Designing a minibinder for a Pseudomonas DUF2513 domain-containing protein

The starting design is a 67-residue, four-helix minibinder that sits against loops and a helix of its target, a DUF2513 domain-containing protein from Pseudomonas.

Target sequence: MSQTNIERFDEVAAKVLTALYERFPQPIGLDPNIVGMLNEHPEQNSLGERIFSDDWMELDRFIHWTAKWLAEEGYLSERKGTFSSNFTLSATGFKSMKHVNQPEIGSETLGEKIKNASTEGASAVTSKLMDQFLTIGATVLTKTMGLD

Starting design: MSEKEEEFIVDAASWAYERGKYLEFARLAKKLVNNADPEKAEYYREPAEELLSEINPELVEIFEKLN

Backbone model:
Amino acid sequence: MSQTNIERFDEVAAKVLTALYERFPQPIGLDPNIVGMLNEHPEQNSLGERIFSDDWMELDRFIHWTAKWLAEEGYLSERKGTFSSNFTLSATGFKSMKHVNQPEIGSETLGEKIKNASTEGASAVTSKLMDQFLTIGATVLTKTMGLD
Amino acid sequence: MSEKEEEFIVDAASWAYERGKYLEFARLAKKLVNNADPEKAEYYREPAEELLSEINPELVEIFEKLN
């Protein structure tokens, strides 16, 4: 039984967003260890190289595709050096993560809901929350660009 | 080398470095030094040498000898 790319995107994006939210505003690099999906610490060879598993490397690539898309769409800020890429939540992404649906009865942010659902492996809930994240972010972007 | 090709190689080199694949990084960075616009050669060479020297000076020697 295999996961669709959209289902995988929701799972990975939730982990990425949670890692960035918890470390906001620090720019961080992203990999399977940092987002808490696969933890590998291979020994270094005599030149200092590390050999990660194929699964780790494949997930790492999907994490980078996910982060790059989120950045292109304005939810993350990418901090580039010549050969490096770190990320933070953009103003849009942070505002979406800080959103509270019904502030009169509770203060739980969307970011807290995403973290909890992702940690518990509640895939359907995580997917709904990711839809909310993207929808709220689109609204924030429209106001930020002065198009409303 | 086109700008799209250059960007692809920069991304691939960055991924190799961040994942501890330093020989692959050295090869990709040398490709940029040799094939990007001449005015960009130092822009790629200097950071590549700095990054490799922090890992193992032998990697800098390998990088310098690559074609």

All structures and binding effects described here are computed predictions, not laboratory measurements.

The binder's first three helices surround target Phe83 and its neighbor Thr82. Along another target loop, Ser46 to Arg50, binder Gly20, Tyr22 and Leu23 make backbone hydrogen bonds, while helix 4 rests against target Leu47. Binder Trp15 and Arg19 reach the target helix that carries Asp60.

Q: Binder Lys21, in a loop, grazes target Glu49 and Met57, and Leu59 in helix 4 rests on target Leu47. Is K21R/L59R predicted to improve binding?

A: No, predicted binding is far worse than for the starting design. The candidate cannot be placed reliably on the target. Putting a charge against Leu47 may spoil a hydrophobic contact, though either change could be responsible.

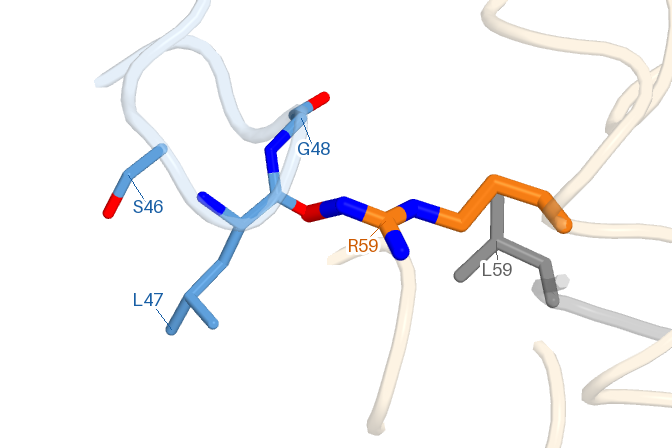
L59R is shown near target Ser46, Leu47 and Gly48, with the old side chain gray, the new one orange and target residues blue. The close-ups each come from a single predicted structure, whose polar contacts are dashed; only those that persist from model to model count as bonds in the text.

Q: In helix 1, binder Ala13 touches target Phe83, while Arg19 lies against target Met57 and forms a salt bridge with Asp60. Is A13M/R19S likely to reinforce the interaction?

A: No, it is likely to undermine it severely. No dependable bound arrangement emerges. Serine cannot keep the salt bridge and methionine may crowd Phe83, but their effects cannot be separated.

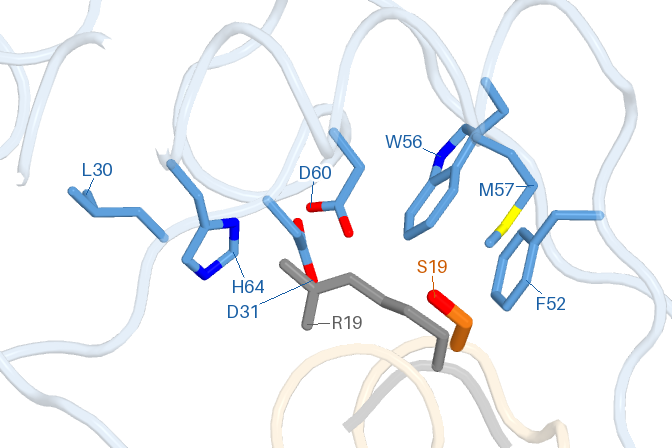
R19S is shown with target residues including Trp56, Met57 and Asp60.

Q: Binder Trp15 in helix 1 lies against target Arg61 and His64, and Ala48 in helix 3 just reaches target Phe83. What is the predicted effect of W15R/A48R on binding?

A: Strongly negative. The binder's position becomes uncertain. One new arginine may be repelled by target Arg61, and the other may bring too much bulk and charge near Phe83.

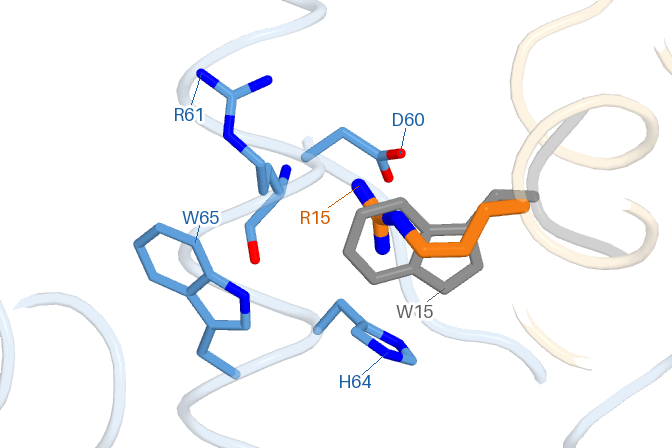
W15R is shown with target Asp60, Arg61, His64 and Trp65.

Q: Binder Leu32 in helix 2 and Tyr44 in helix 3 both contact target Phe83, and Tyr44 also meets target Thr82. Does L32K/Y44E make the modelled binding better?

A: No, it becomes far worse, with no convincing fit to the target. Both changes put charges around a nonpolar ring, which probably makes it less favorable to bury.

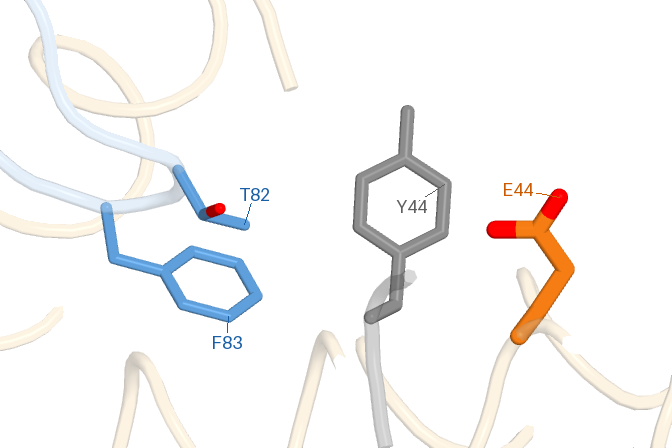
Y44E is laid onto the earlier design's pose beside target Thr82 and Phe83.

Q: Binder Gly20, in the loop after helix 1, shares a backbone-to-backbone hydrogen bond with target Arg50. Is G20N expected to reinforce the interaction?

A: No, it is expected to weaken it. Asn20 touches Arg50 and hydrogen-bonds to it, but the bond between the two backbones is gone. Glycine may permit a loop shape that residues with side chains adopt less easily.

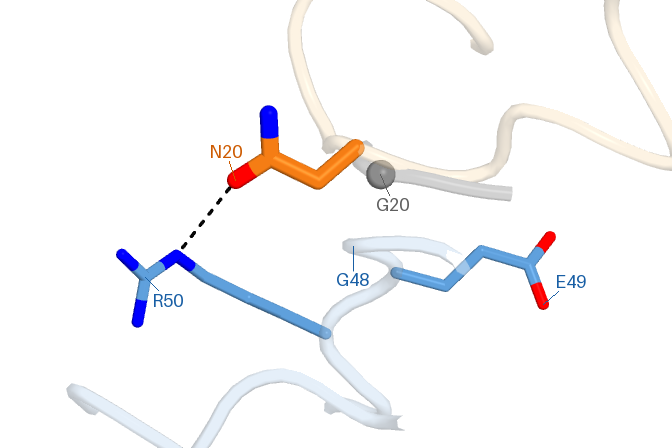
G20N is shown with target Gly48, Glu49 and Arg50.

Q: Binder Val10 in helix 1 only brushes target Thr82 and Phe83. What is the computed effect of V10A on binding?

A: Positive, and this candidate becomes the best design so far. Ala10 still only brushes Phe83, but binder Asp11 gains a salt bridge with target Lys80, Trp15 a hydrogen bond to target Asp60, and Ala29 a contact with Phe83. Binder Asn56 and Ile62 stop packing against target Leu47. The smaller side chain may let helix 1 settle more favorably. V10A is carried forward.

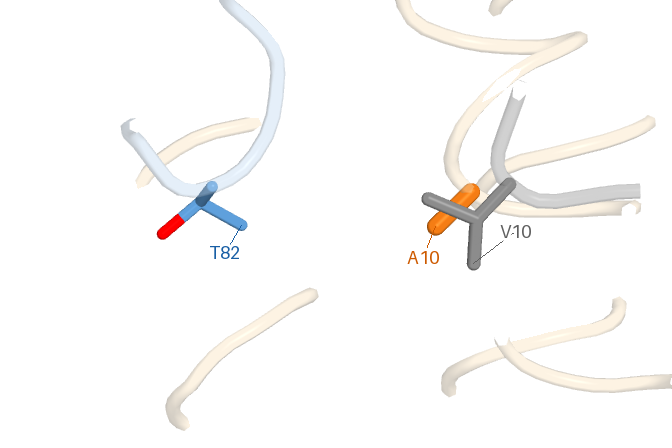
V10A is shown beside target Thr82.

Q: Binder Trp15 now touches target Met57 and hydrogen-bonds to Asp60, while the binder's loop residue Asn56 bonds to the backbone of target Ser46. Does W15K/N56L raise predicted binding?

A: No, it falls far below that of the best design so far. Lys15 finds no lasting partner, and Leu56 trades the hydrogen bond for contact with target Leu47. Binder Arg19 loses its packing against Asp60, as does binder Glu58 against Leu47. Losing the aromatic ring and the hydrogen bonds plausibly outweighs the new contact.

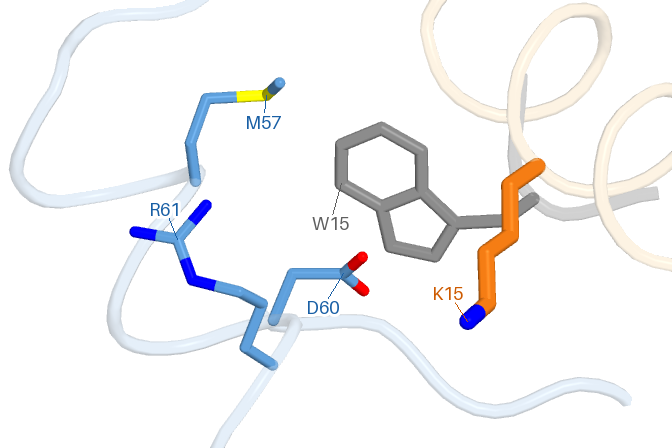
W15K is shown with target Met57, Asp60 and Arg61.

Q: Binder Ser14 in helix 1 contacts target Phe83, and Pro47 in helix 3 contacts target Thr82 and Phe83. Is the interaction likely to be strengthened by S14I/P47L?

A: No, it is likely to be much weaker. Ile14 only skims those residues, and the binder's new Leu47 holds no consistent contact. Binder Ala13, Phe25 and Ala29 all lose Phe83, although binder Glu18 gains contacts with target Phe83 and Ser84, and Trp15 packs against target Asp60. The larger side chains may displace Phe83 from its pocket.

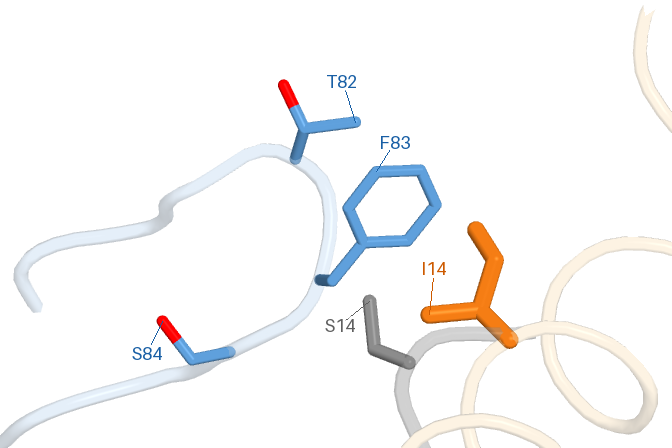
S14I is shown with target Thr82, Phe83 and Ser84.

Q: Binder Asn56 bonds to the backbone of target Ser46, and nearby Leu59 rests on target Leu47. What effect is N56D/L59Y predicted to have on binding?

A: A very negative one, leaving no trustworthy model of the complex. Aspartate lacks asparagine's side-chain hydrogen-bond donor, and tyrosine may be too large beside Leu47. Either could explain the loss.

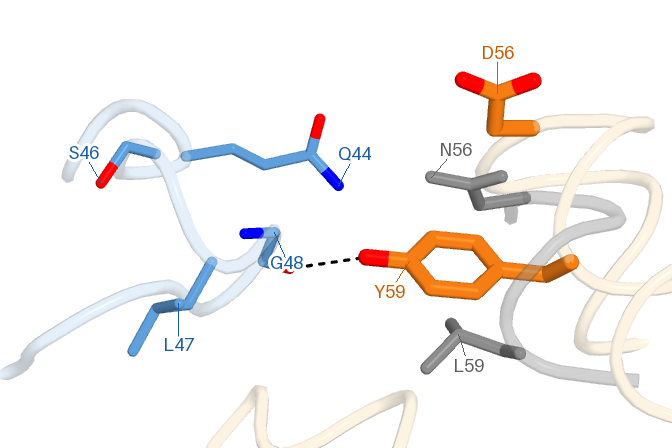
N56D/L59Y is shown with target Gln44, Ser46, Leu47 and Gly48.

Q: Binder Ala29 in helix 2 touches target Phe83. Is the binder expected to bind better with A29L?

A: No, it is expected to bind far worse. Leu29 still touches Phe83 and binder Glu18 gains target Ser84, but binder Leu32 loses Phe83 and Tyr44 loses target Thr82. The pocket seems to have little room for extra bulk here, even hydrophobic bulk.

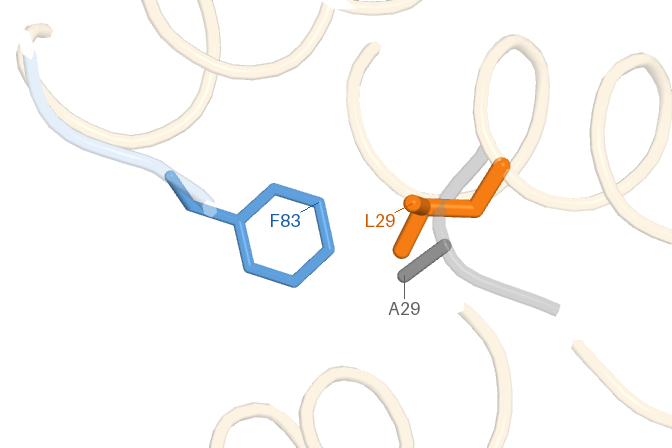
A29L is shown beside target Phe83.

Q: Binder Ala13 sits against target Phe83, and Ile62 in helix 4 now lightly touches target Leu47. Is A13D/I62V likely to reinforce the interaction?

A: No, it is likely to undermine it badly, and the binder has no clear placement. Burying aspartate against Phe83 seems a likelier cause than trimming a marginal contact, although neither change is tested alone.

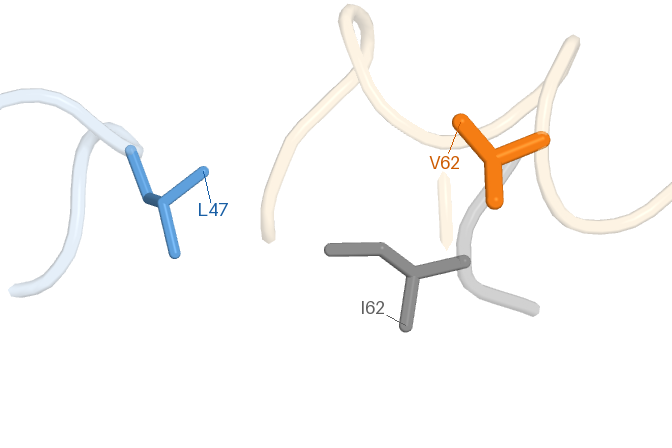
I62V is laid onto the earlier design's pose beside target Leu47.

Q: Binder Tyr22 in helix 2 lies over target Gly48 and Glu49, and its backbone hydrogen-bonds to Glu49. What is the modelled effect of Y22S on binding?

A: Sharply negative. The complex is no longer predicted with confidence. Serine could still make the backbone bond, which suggests that the ring's broad cover of the target loop matters.

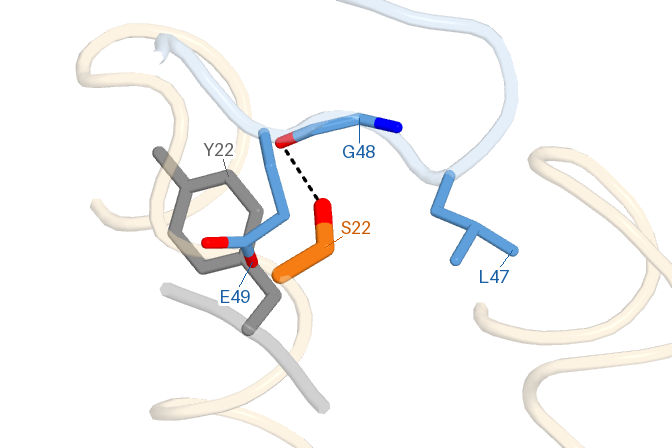
Y22S is shown with target Leu47, Gly48 and Glu49.

Q: Binder Arg19 lies along target Trp56, Met57 and Asp60, forming a salt bridge with the aspartate. Does R19Y improve predicted binding?

A: No, it is far worse, and no reliable docking emerges. Tyrosine offers bulk but, like the earlier serine, no positive charge, so pairing with Asp60 is probably important.

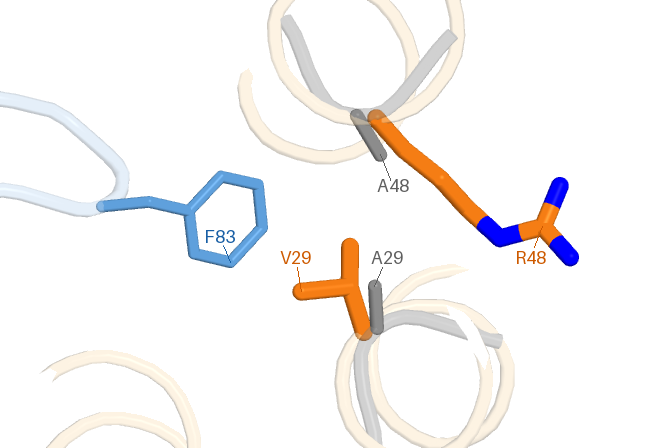
A29V/A48R is laid onto the earlier design's pose beside target Phe83.

Correction of order: the change just above belongs after the following one, and both are compared with the same design.

Q: Binder Ala29 in helix 2 and Ala48 in helix 3 both now rest against target Phe83. Is A29V/A48R expected to strengthen the interaction?

A: No, it is expected to weaken it greatly, leaving the binder's placement unresolved. Either larger side chain could crowd the pocket, as leucine seems to do at position 29.

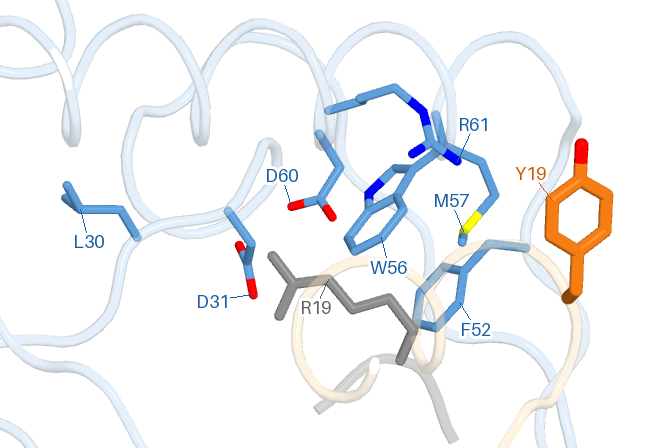
R19Y is laid onto the earlier design's pose near target Trp56, Met57 and Asp60.

Q: Binder Tyr43 in helix 3 leans on target Thr82. What is the predicted effect of Y43E on binding?

A: About neutral, and the change is not kept. Glu43 only grazes Thr82, and binder Arg19 loses its packing against target Asp60. Position 43 probably lies far enough toward the rim to tolerate a charge.

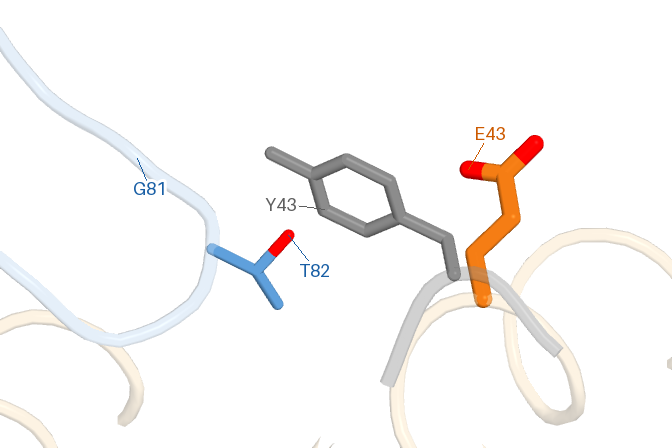
Y43E is shown with target Gly81 and Thr82.

Q: In helix 1, binder Ser14 touches target Phe83, while Trp15 touches target Met57 and hydrogen-bonds to Asp60. Does S14T/W15Y make computed binding better?

A: Yes, it goes up, and both changes join V10A in the best design so far. Thr14 contacts target Phe83 and Ser84, while Tyr15 both hydrogen-bonds to Asp60 and rests against it. Binder Glu18 gains a backbone hydrogen bond to target Arg50, though Ala29 and Ala48 lose their packing with Phe83. Threonine's added methyl and a slimmer aromatic donor may each improve the fit, but neither can be credited alone.

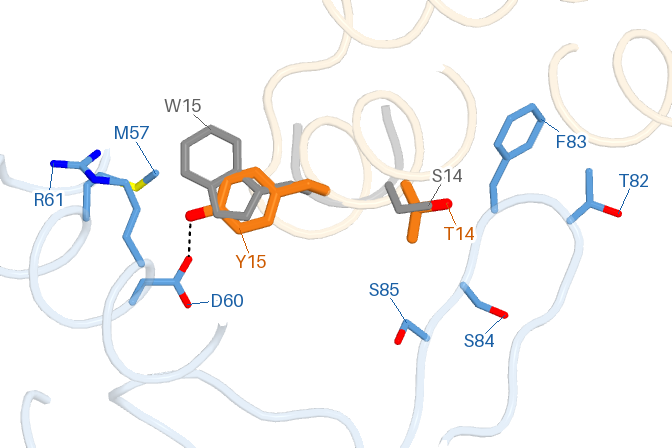
S14T/W15Y is shown with target residues including Asp60, Phe83 and Ser84.

Q: Binder Gly20 pairs its backbone with that of target Arg50. Is G20Y likely to reinforce the interaction?

A: No, it is likely to undermine it greatly, with no well-defined complex. As with asparagine, a side chain here probably disturbs the loop's shape or its close approach to the target.

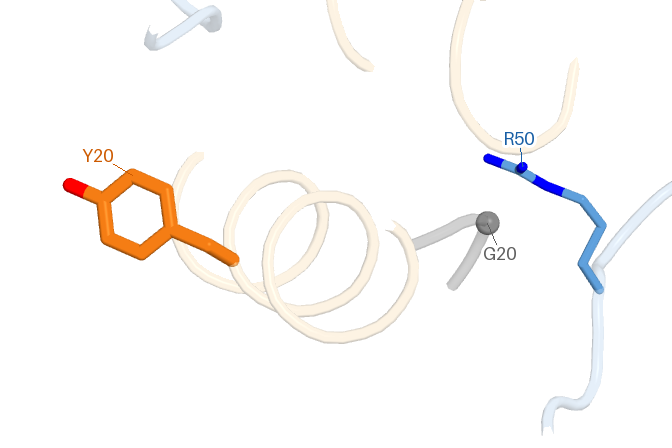
G20Y is laid onto the earlier design's pose beside target Arg50.

Q: Near binder Gly20 and its bond to target Arg50, Leu23 in helix 2 contacts target Leu47 and Glu49 and makes a backbone hydrogen bond to Glu49. What is the expected effect of G20W/L23Y on binding?

A: Heavily negative. The prediction cannot seat the binder with any certainty. Losing the glycine may be enough, given the other changes tried there, so the role of Tyr23 is unknown.

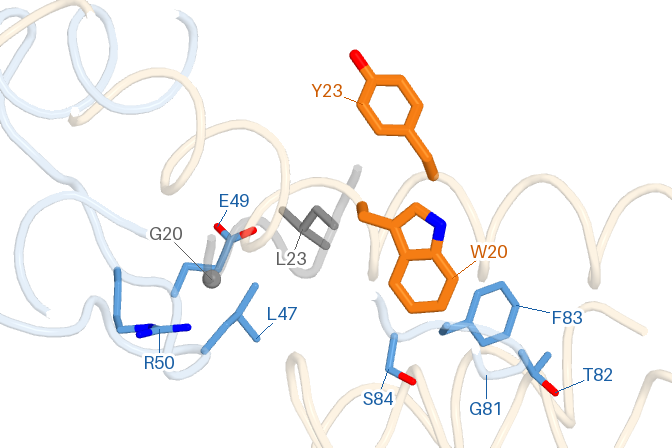
G20W/L23Y is laid onto the earlier design's pose with target residues including Leu47, Glu49 and Arg50.

The best design overall carries V10A/S14T/W15Y. It is predicted to bind far better than the starting design, with a confidently modelled interface.

Final design: MSEKEEEFIADAATYAYERGKYLEFARLAKKLVNNADPEKAEYYREPAEELLSEINPELVEIFEKLN

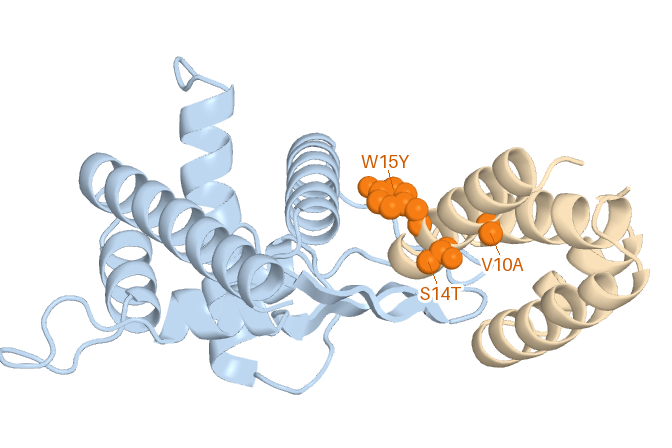
The whole final complex is shown with the target pale blue, the binder pale orange and the side chains that differ from the start as orange spheres.

The predictions favor a snug, uncharged pocket for target Phe83, lined by binder Ala13, Thr14, Phe25, Leu32, Tyr44, Pro47 and Leu51, with small alanines at positions 10 and 29. Candidates that add charge or much bulk to this pocket fare poorly, although most carry paired changes. Binder position 43 is more tolerant.

Facing target Asp60, they favor arginine at binder position 19 and an aromatic hydrogen-bond donor at 15, rather than lysine or arginine. Binder Asp11 supplies another salt bridge, to target Lys80.

Along the target loop from Ser46 to Arg50, they favor glycine at binder position 20, a ring at 22, and intact backbone hydrogen bonds. Binder Leu23 and Leu59 cover target Leu47, and Asn56 bonds to target Ser46, though the evidence for these three comes only from paired changes. The clearest things to avoid are a side chain at 20, a bulky residue at 29, and the loss of Arg19 or Tyr22.